The target is a bacterial lipocalin-like domain-containing protein.

Target sequence: MRKFGVLLSIFVLLTAFTCENEPLEGDFVSENPSSCEDAIAVTAQAALDFIGVNDDNYTTLCVAYRNALEAQIDACGDPDGSLQLAVNDLGNCDNNQPLGVAGTWLLTAWNVVEPLDLNNDGTENTNLLDEMDCYTNETLVLNGDNTGTAMSTSYAEFDIFIEAGTENSFDFTINCIEEIENTNVTWTQDGNIVSIDDGFSVSDWTLVGNTLSITIPEGFSVINAEDAEVTVTQDLTFIYTKQ

Starting minibinder sequence: MNYPEWLPRPYITIQIGDEVFEGQKDAFYDPDRGELIYVFEKDGQEVEVVFAVDDERRARLIEVRRSPLQ

A model of the two together, with the target as the first chain:
Amino acid sequence: MRKFGVLLSIFVLLTAFTCENEPLEGDFVSENPSSCEDAIAVTAQAALDFIGVNDDNYTTLCVAYRNALEAQIDACGDPDGSLQLAVNDLGNCDNNQPLGVAGTWLLTAWNVVEPLDLNNDGTENTNLLDEMDCYTNETLVLNGDNTGTAMSTSYAEFDIFIEAGTENSFDFTINCIEEIENTNVTWTQDGNIVSIDDGFSVSDWTLVGNTLSITIPEGFSVINAEDAEVTVTQDLTFIYTKQ
Amino acid sequence: MNYPEWLPRPYITIQIGDEVFEGQKDAFYDPDRGELIYVFEKDGQEVEVVFAVDDERRARLIEVRRSPLQ
């Protein structure tokens, strides 16, 4: 499964189609006066659909609603200008709202301070996600009603093998195990601090732009057996990026 | 600082010869003793697998401690 944020980045191409993304095939738009009633029905449905708007569907619902309003103006007229005001309020259907906390957040970093080569490919990385093929779809969904869900889709098992009769002849591998687990959370916000309560503890996350991050002091302790060099403890920084 | 359970963490399995320790319950580092300790439960016992860590961050297995649960 590709990361959702990458797929949504292609939306730029889809927004150029605003006239083509109508869910109805244009059969409701007519050059004749009888099409006014059809245009009103389409607008009413688009307005109802817009009540369910969120960051993921805004462009689609906005374009549908704007197109329906414009078709209604063409078919029925707009003697008091109220339909044109609604069109103007929708604008060009770009999402101009500043990114808030509510939304879908994807885990994009699991950072250590000193670079590591955990997968033994000769490349050291500070982002442990680049050292493993694991944790690729970890999401945090935060809802506007201050609820949310943290979804884990996998976990990494670090296998250390020590030959009997040796003290430091280690073999070290990483296995990714697919397992879906959801954790219900609640959250509050005070400025740029988002406090997330998972029912066991509260963690304070820092919001900067489109990222939520937390640093766990001394959170990483793994034995790297290649040279018997161990990064005994390092601070861990987790970064979720808004999709 | 709490480490939220829903975040990634290393889950360690240690095999020493033919004996496997899995289902890690805890891991901690004692800086006064220079020891990295992984805690497991196996065969009704608490098992600590203890590594000495030197000034150059090299680990050496020094002990497998077993104690009764409770």

All structures and effects described here come from computation, and none was measured in an experiment.

## Candidate 1: P4V+L61R

P4V+L61R is a poorer predicted binder than the starting design. Valine at loop position 4 only grazes target D198, S203 and I216, as proline did. In strand 6, L61 lay against target I162 and made a backbone hydrogen bond with target E167, and arginine keeps neither. Losing that hydrophobic anchor is a plausible cause, although binder M1 also leaves target I216 and P217.

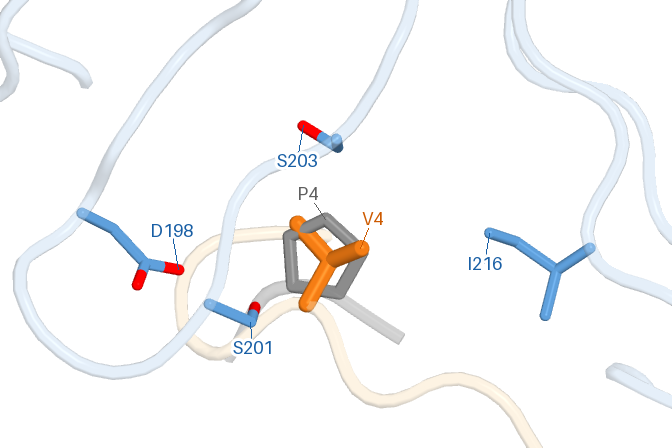
P4V near target D198, S203 and I216, with the old side chain in gray, the new one in orange and target residues in blue. Only one of the repeated predictions is pictured each time, with dashes for its possible hydrogen bonds; a bond that most other predictions lack is treated as absent in the text.

## Candidate 2: Y3F

Y3F leaves predicted binding essentially unchanged. Phenylalanine fits against the same target residues as tyrosine: I216, G219, L236 and F238. This largely nonpolar patch appears to need the ring more than its hydroxyl. Binder W6 loses a hydrogen bond to target D198 at no evident cost.

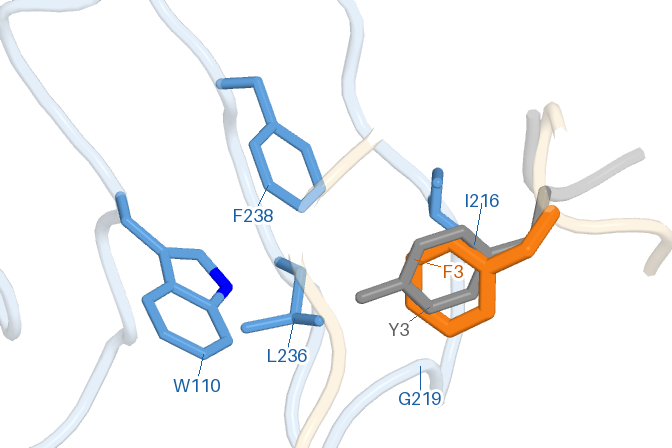
Y3F with target I216, G219, L236 and F238.

## Candidate 3: L7F+Y29F

L7F+Y29F is predicted to impair binding. In the N-terminal loop, L7 touched target W205, F238 and Y240, and phenylalanine loses Y240. In strand 3, F29 keeps target T233 but loses V232. Binder Y3 and P8 also shed contacts, so the bulkier ring at position 7 may unsettle the loop, though either edit could be responsible.

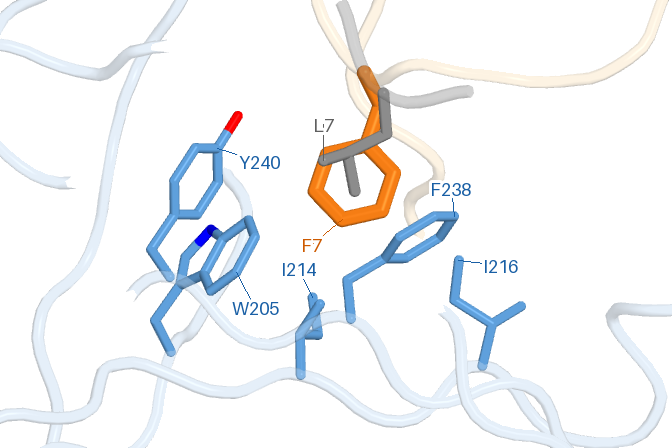
L7F with target W205, F238 and Y240.

## Candidate 4: Y3F+E56S

With Y3F+E56S, predicted binding stays about level. F3 still rests against target I216, L236 and F238, this time without G219. Loop residue E56 only brushed target E229, and serine makes no lasting contact. Removing an acid near another acid could relieve repulsion, but no benefit shows.

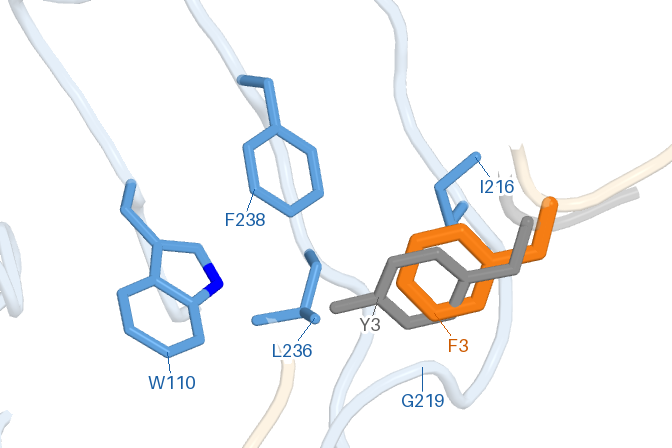
Y3F beside target I216, L236 and F238.

## Candidate 5: P4Y

P4Y makes no appreciable difference to predicted binding. Tyrosine lies against target S201, S203 and I216, where proline had little contact. Elsewhere, the binder's gains and losses may cancel: W6 reaches target I196, for example, while L7 leaves target Y240.

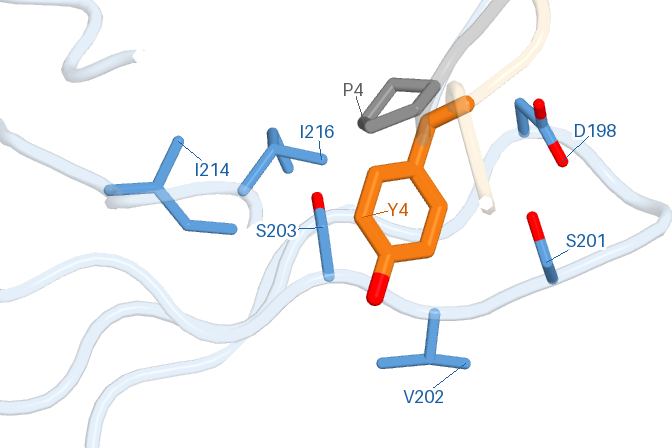
P4Y with target S201, S203 and I216.

## Candidate 6: I14E

I14E is a far poorer predicted binder, and the complex can no longer be modelled reliably. I14 sat against target I160, in the middle of the stretch where binder strand 1 pairs with a target strand. Burying a charged carboxylate there would cost its hydration without supplying a partner, which probably explains the result.

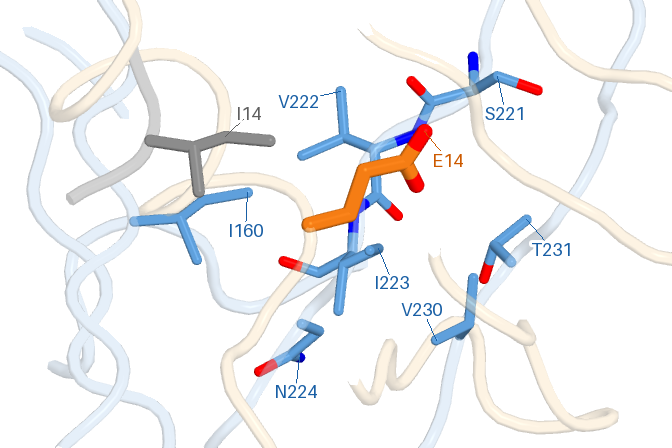
I14E laid onto the earlier design's pose, near target I160, V222 and I223.

## Candidate 7: F51M+A59E

For F51M+A59E, predicted binding is weaker. F51, in strand 5, nestled among target I162, F170 and I223, whereas methionine makes only glancing contact. A59, in strand 6, touched target I223 and V230 and made a backbone hydrogen bond with A228, and glutamate loses that fit. Both edits seem ill suited to this hydrophobic surface, and their effects cannot be separated.

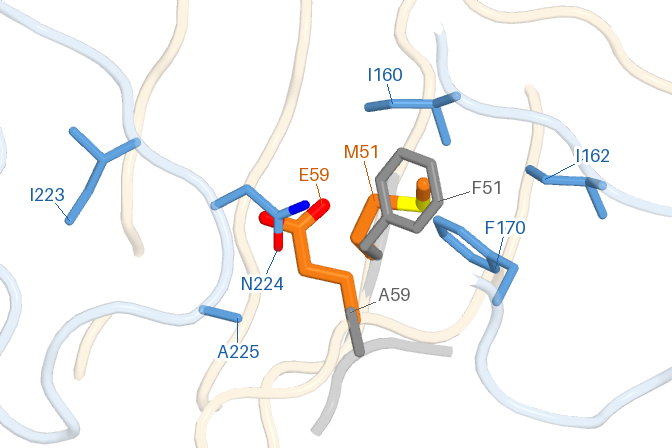
A59E and F51M, with the old binder laid onto the new pose, near target I162, F170 and I223.

## Candidate 8: Y11R

Y11R is predicted to improve binding and replaces the starting design as the current lead. Like tyrosine, arginine in strand 1 lies against target Y155 and keeps the backbone hydrogen bond with target F158. The contacts therefore do not explain the gain. A positive charge may suit this acidic target, whose E157 is nearby, but no salt bridge appears.

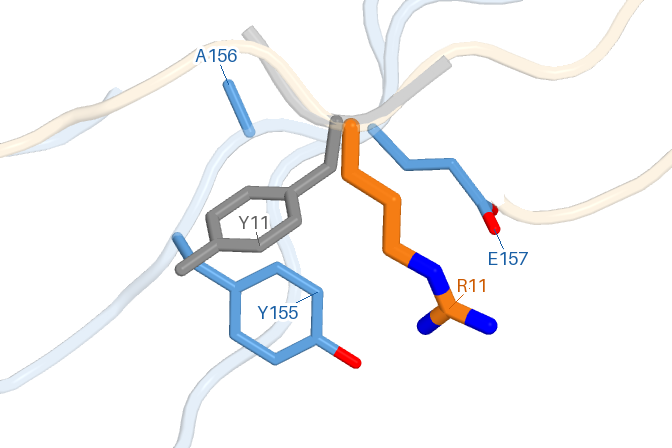
Y11R with target Y155, A156 and E157.

## Candidate 9: P10Y+I12M+F28H+R57N

P10Y+I12M+F28H+R57N is a poorer predicted binder than the current lead. Y10, just before strand 1, keeps target F158 but trades W110 for F220. M12 adds target I160, while binder I14 loses it. Position 28 stays off the interface, and N57 in strand 6 gives up arginine's salt bridge with target E114. The lost charge pair and the altered packing are both plausible causes.

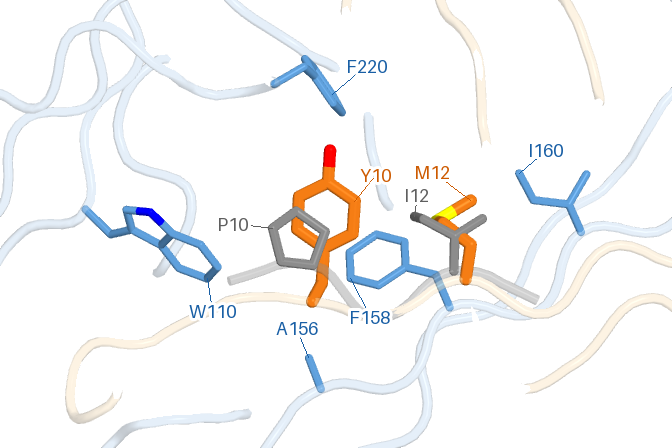
P10Y and I12M with target W110, F158, I160 and F220.

## Candidate 10: R58N+R60E

R58N+R60E is predicted to impair binding. In strand 6, R58 had no persistent contact, and asparagine only skims target D227 and A228. R60 formed a salt bridge with target E167, which glutamate exchanges for contact with N168. Together the edits remove positive charge and add negative charge beside target acids, a likely reason for the decline.

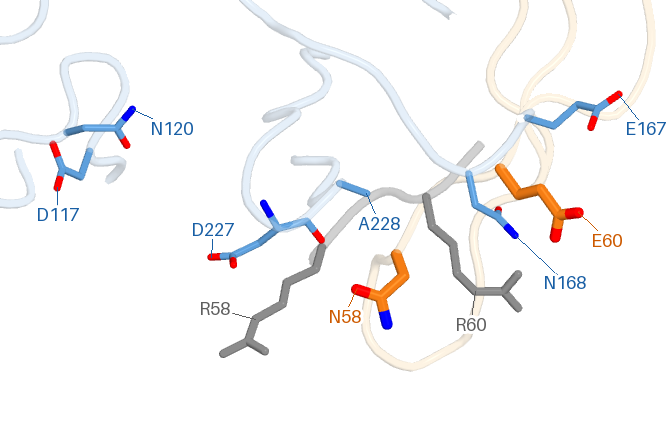
R60E and R58N near target E167, N168, D227 and A228.

## Candidate 11: P10I+I12V+P31A+R58K

P10I+I12V+P31A+R58K is a better predicted binder and becomes the current lead, retaining R11. I10 keeps proline's contacts with target W110 and F158 and adds M132. V12 touches target I160 as well as F158. K58 forms a salt bridge with target D227 that arginine did not, while loop position 31 stays away from the target. Fuller hydrophobic packing and the new charge pair may both contribute.

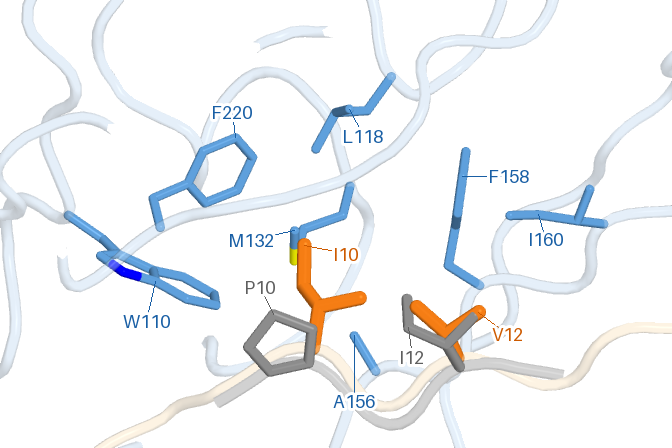
P10I and I12V with target W110, M132, F158 and I160.

## Candidate 12: F28Y

F28Y has little effect on predicted binding. Neither ring at this strand 3 position makes sustained contact with the target, so the added hydroxyl has no partner there. Binder I10 picks up target F220, but the current lead stands.

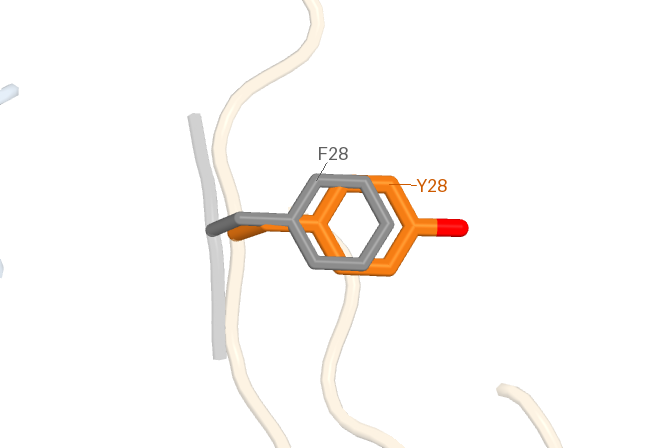
F28Y, with no target residue close enough to be drawn.

## Candidate 13: M1Q+E63D

M1Q+E63D is about equal to the current lead in predicted binding. The N-terminal methionine only grazed target V202 and I214, and glutamine settles against I214. Position 63, in strand 6, stays clear of the target with either acid. Small losses, such as binder W6 leaving target I196, may offset any gain.

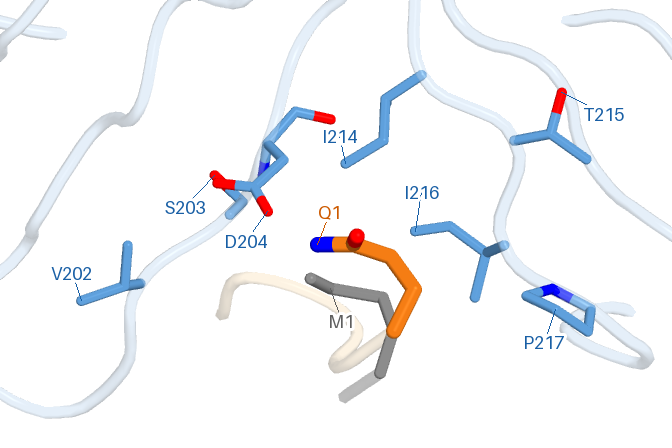
M1Q near target V202, D204 and I214.

## Candidate 14: M1Q+Q24A

With M1Q+Q24A, predicted binding is stronger, and both edits pass into the current lead. Q1 again rests against target I214, and now also hydrogen bonds to the backbone of target D204. Loop position 24 has no regular target contact before or after, while binder I10 gains target F220. The hydrogen bond may help, but M1Q brought no gain alongside E63D, so an indirect effect of A24 is also possible.

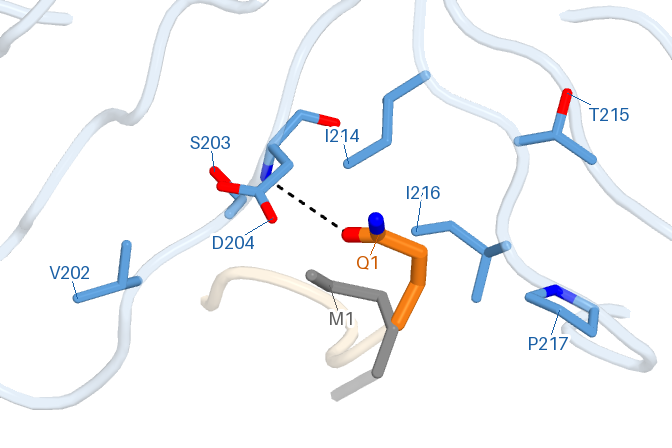
M1Q with target S203, D204 and I214.

## Candidate 15: Q1Y+R9W

Q1Y+R9W leaves predicted binding much as it was. Y1 loses glutamine's contacts with target D204 and I214, which suggests they are not essential. At loop position 9, tryptophan keeps the hydrogen bond to target Y135. That bond uses the binder's backbone, which may be why such a different side chain is tolerated.

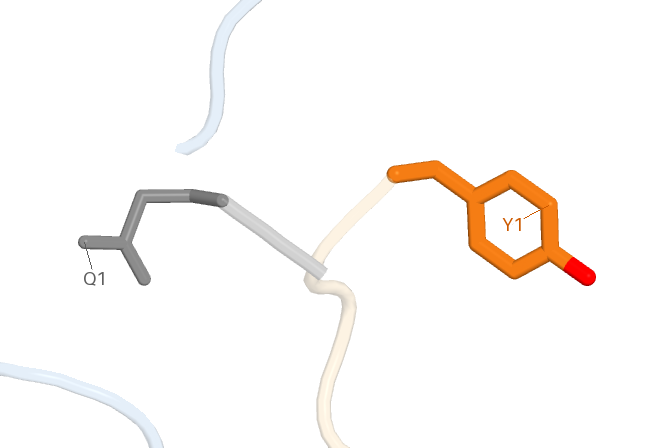
Q1Y, with the old binder laid onto the new pose and no target residue close enough to be drawn.

## Candidate 16: E5D+Y29F

E5D+Y29F is neither a better nor a poorer predicted binder. Both acids at loop position 5 merely brush target D198. F29 loses tyrosine's contact with target V232 and sits loosely by S221 and T233. Tolerance of Y29F here points toward L7F as the problem in candidate 3, although the backgrounds differ.

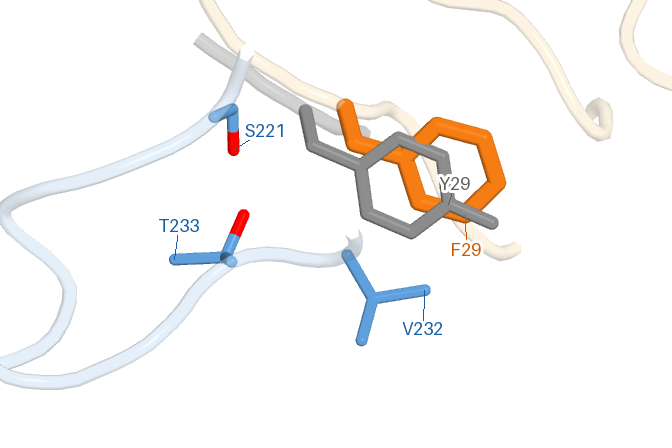
Y29F near target S221, V232 and T233.

## Candidate 17: N2F+L36F

Predicted binding holds roughly steady with N2F+L36F. N2 lay against target S201, which phenylalanine only skims. In strand 4, F36 keeps leucine's contact with target I223 and swaps V230 for S221. This site seems to accept a larger hydrophobic side chain without rewarding it.

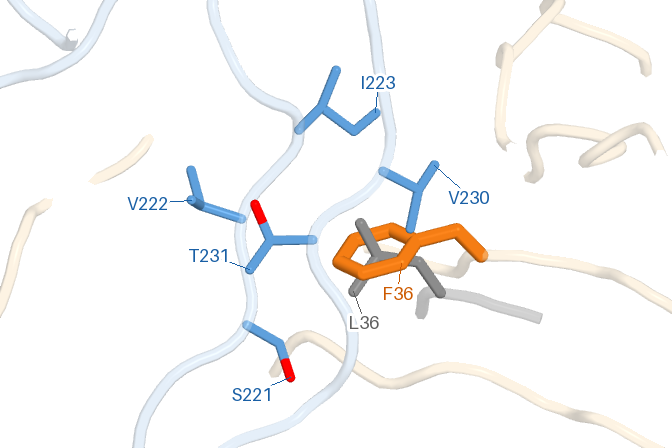
L36F with target S221, I223 and V230.

## Candidate 18: W6K+R57Y

W6K+R57Y is predicted to impair binding severely, and the binder shifts on the target. Loop residue W6 filled a site formed by target L140, A150, T183, D198, W205 and Y240. Lysine finds a salt bridge with target E181 but loses L140, A150, W205 and Y240. Y57 touches target T231, giving up arginine's salt bridges with E114 and E229 and its backbone hydrogen bond with V230. The new charge pair apparently cannot make up for these combined losses.

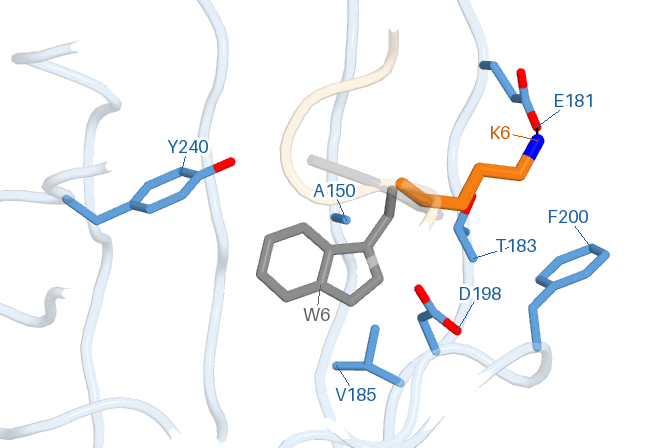
W6K with target A150, E181, T183, D198 and Y240.

## The final design

Candidate 14 is the best design overall and a far better predicted binder than the starting design. It carries M1Q+P10I+Y11R+I12V+Q24A+P31A+R58K.

Final sequence: QNYPEWLPRIRVTIQIGDEVFEGAKDAFYDADRGELIYVFEKDGQEVEVVFAVDDERKARLIEVRRSPLQ

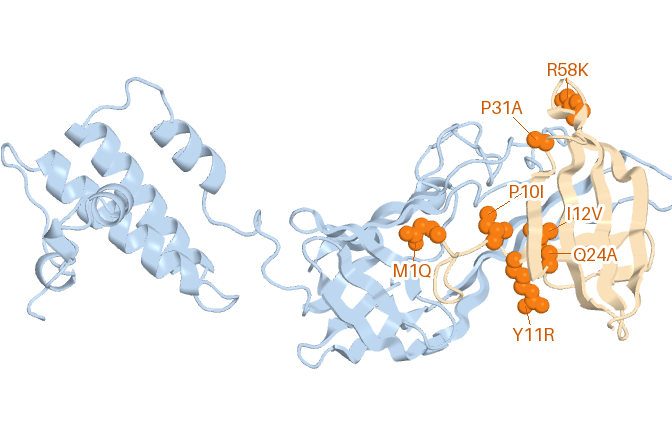
The whole final complex, with the target in pale blue, the binder in pale orange and side chains that differ from the start as orange spheres.

## What the target wants

The predictions favor a hydrophobic N-terminal loop, with an aromatic ring at binder position 3 against target I216, L236 and F238, and with W6, L7 and P8 covering the surface around target W205, Y240 and W110. Isoleucine at position 10, reaching target W110, M132 and F158, belongs to an improved combination, as does valine at 12.

Binder strand 1 pairs through its backbone with target F158, I160 and I162. Here the predictions favor arginine over tyrosine at 11, the only gain traced to a single edit, and a nonpolar side chain at 14. Binder L36, F51, a small A59 and L61 cover the hydrophobic surface around target I162, F170 and I223. Beside it, positive side chains at 57, 58 and 60 meet target E114, E229, D227 and E167.

The clearest thing to avoid is an acid at position 14. Predicted binding also falls with charges at 6, 59 or 61, with phenylalanine at 7, and with loss of the arginines at 57 or 60, though each of these came with other edits. Binder positions 1, 2, 4, 5, 9 and 29 appear more tolerant, and added contact alone does not guarantee stronger predicted binding.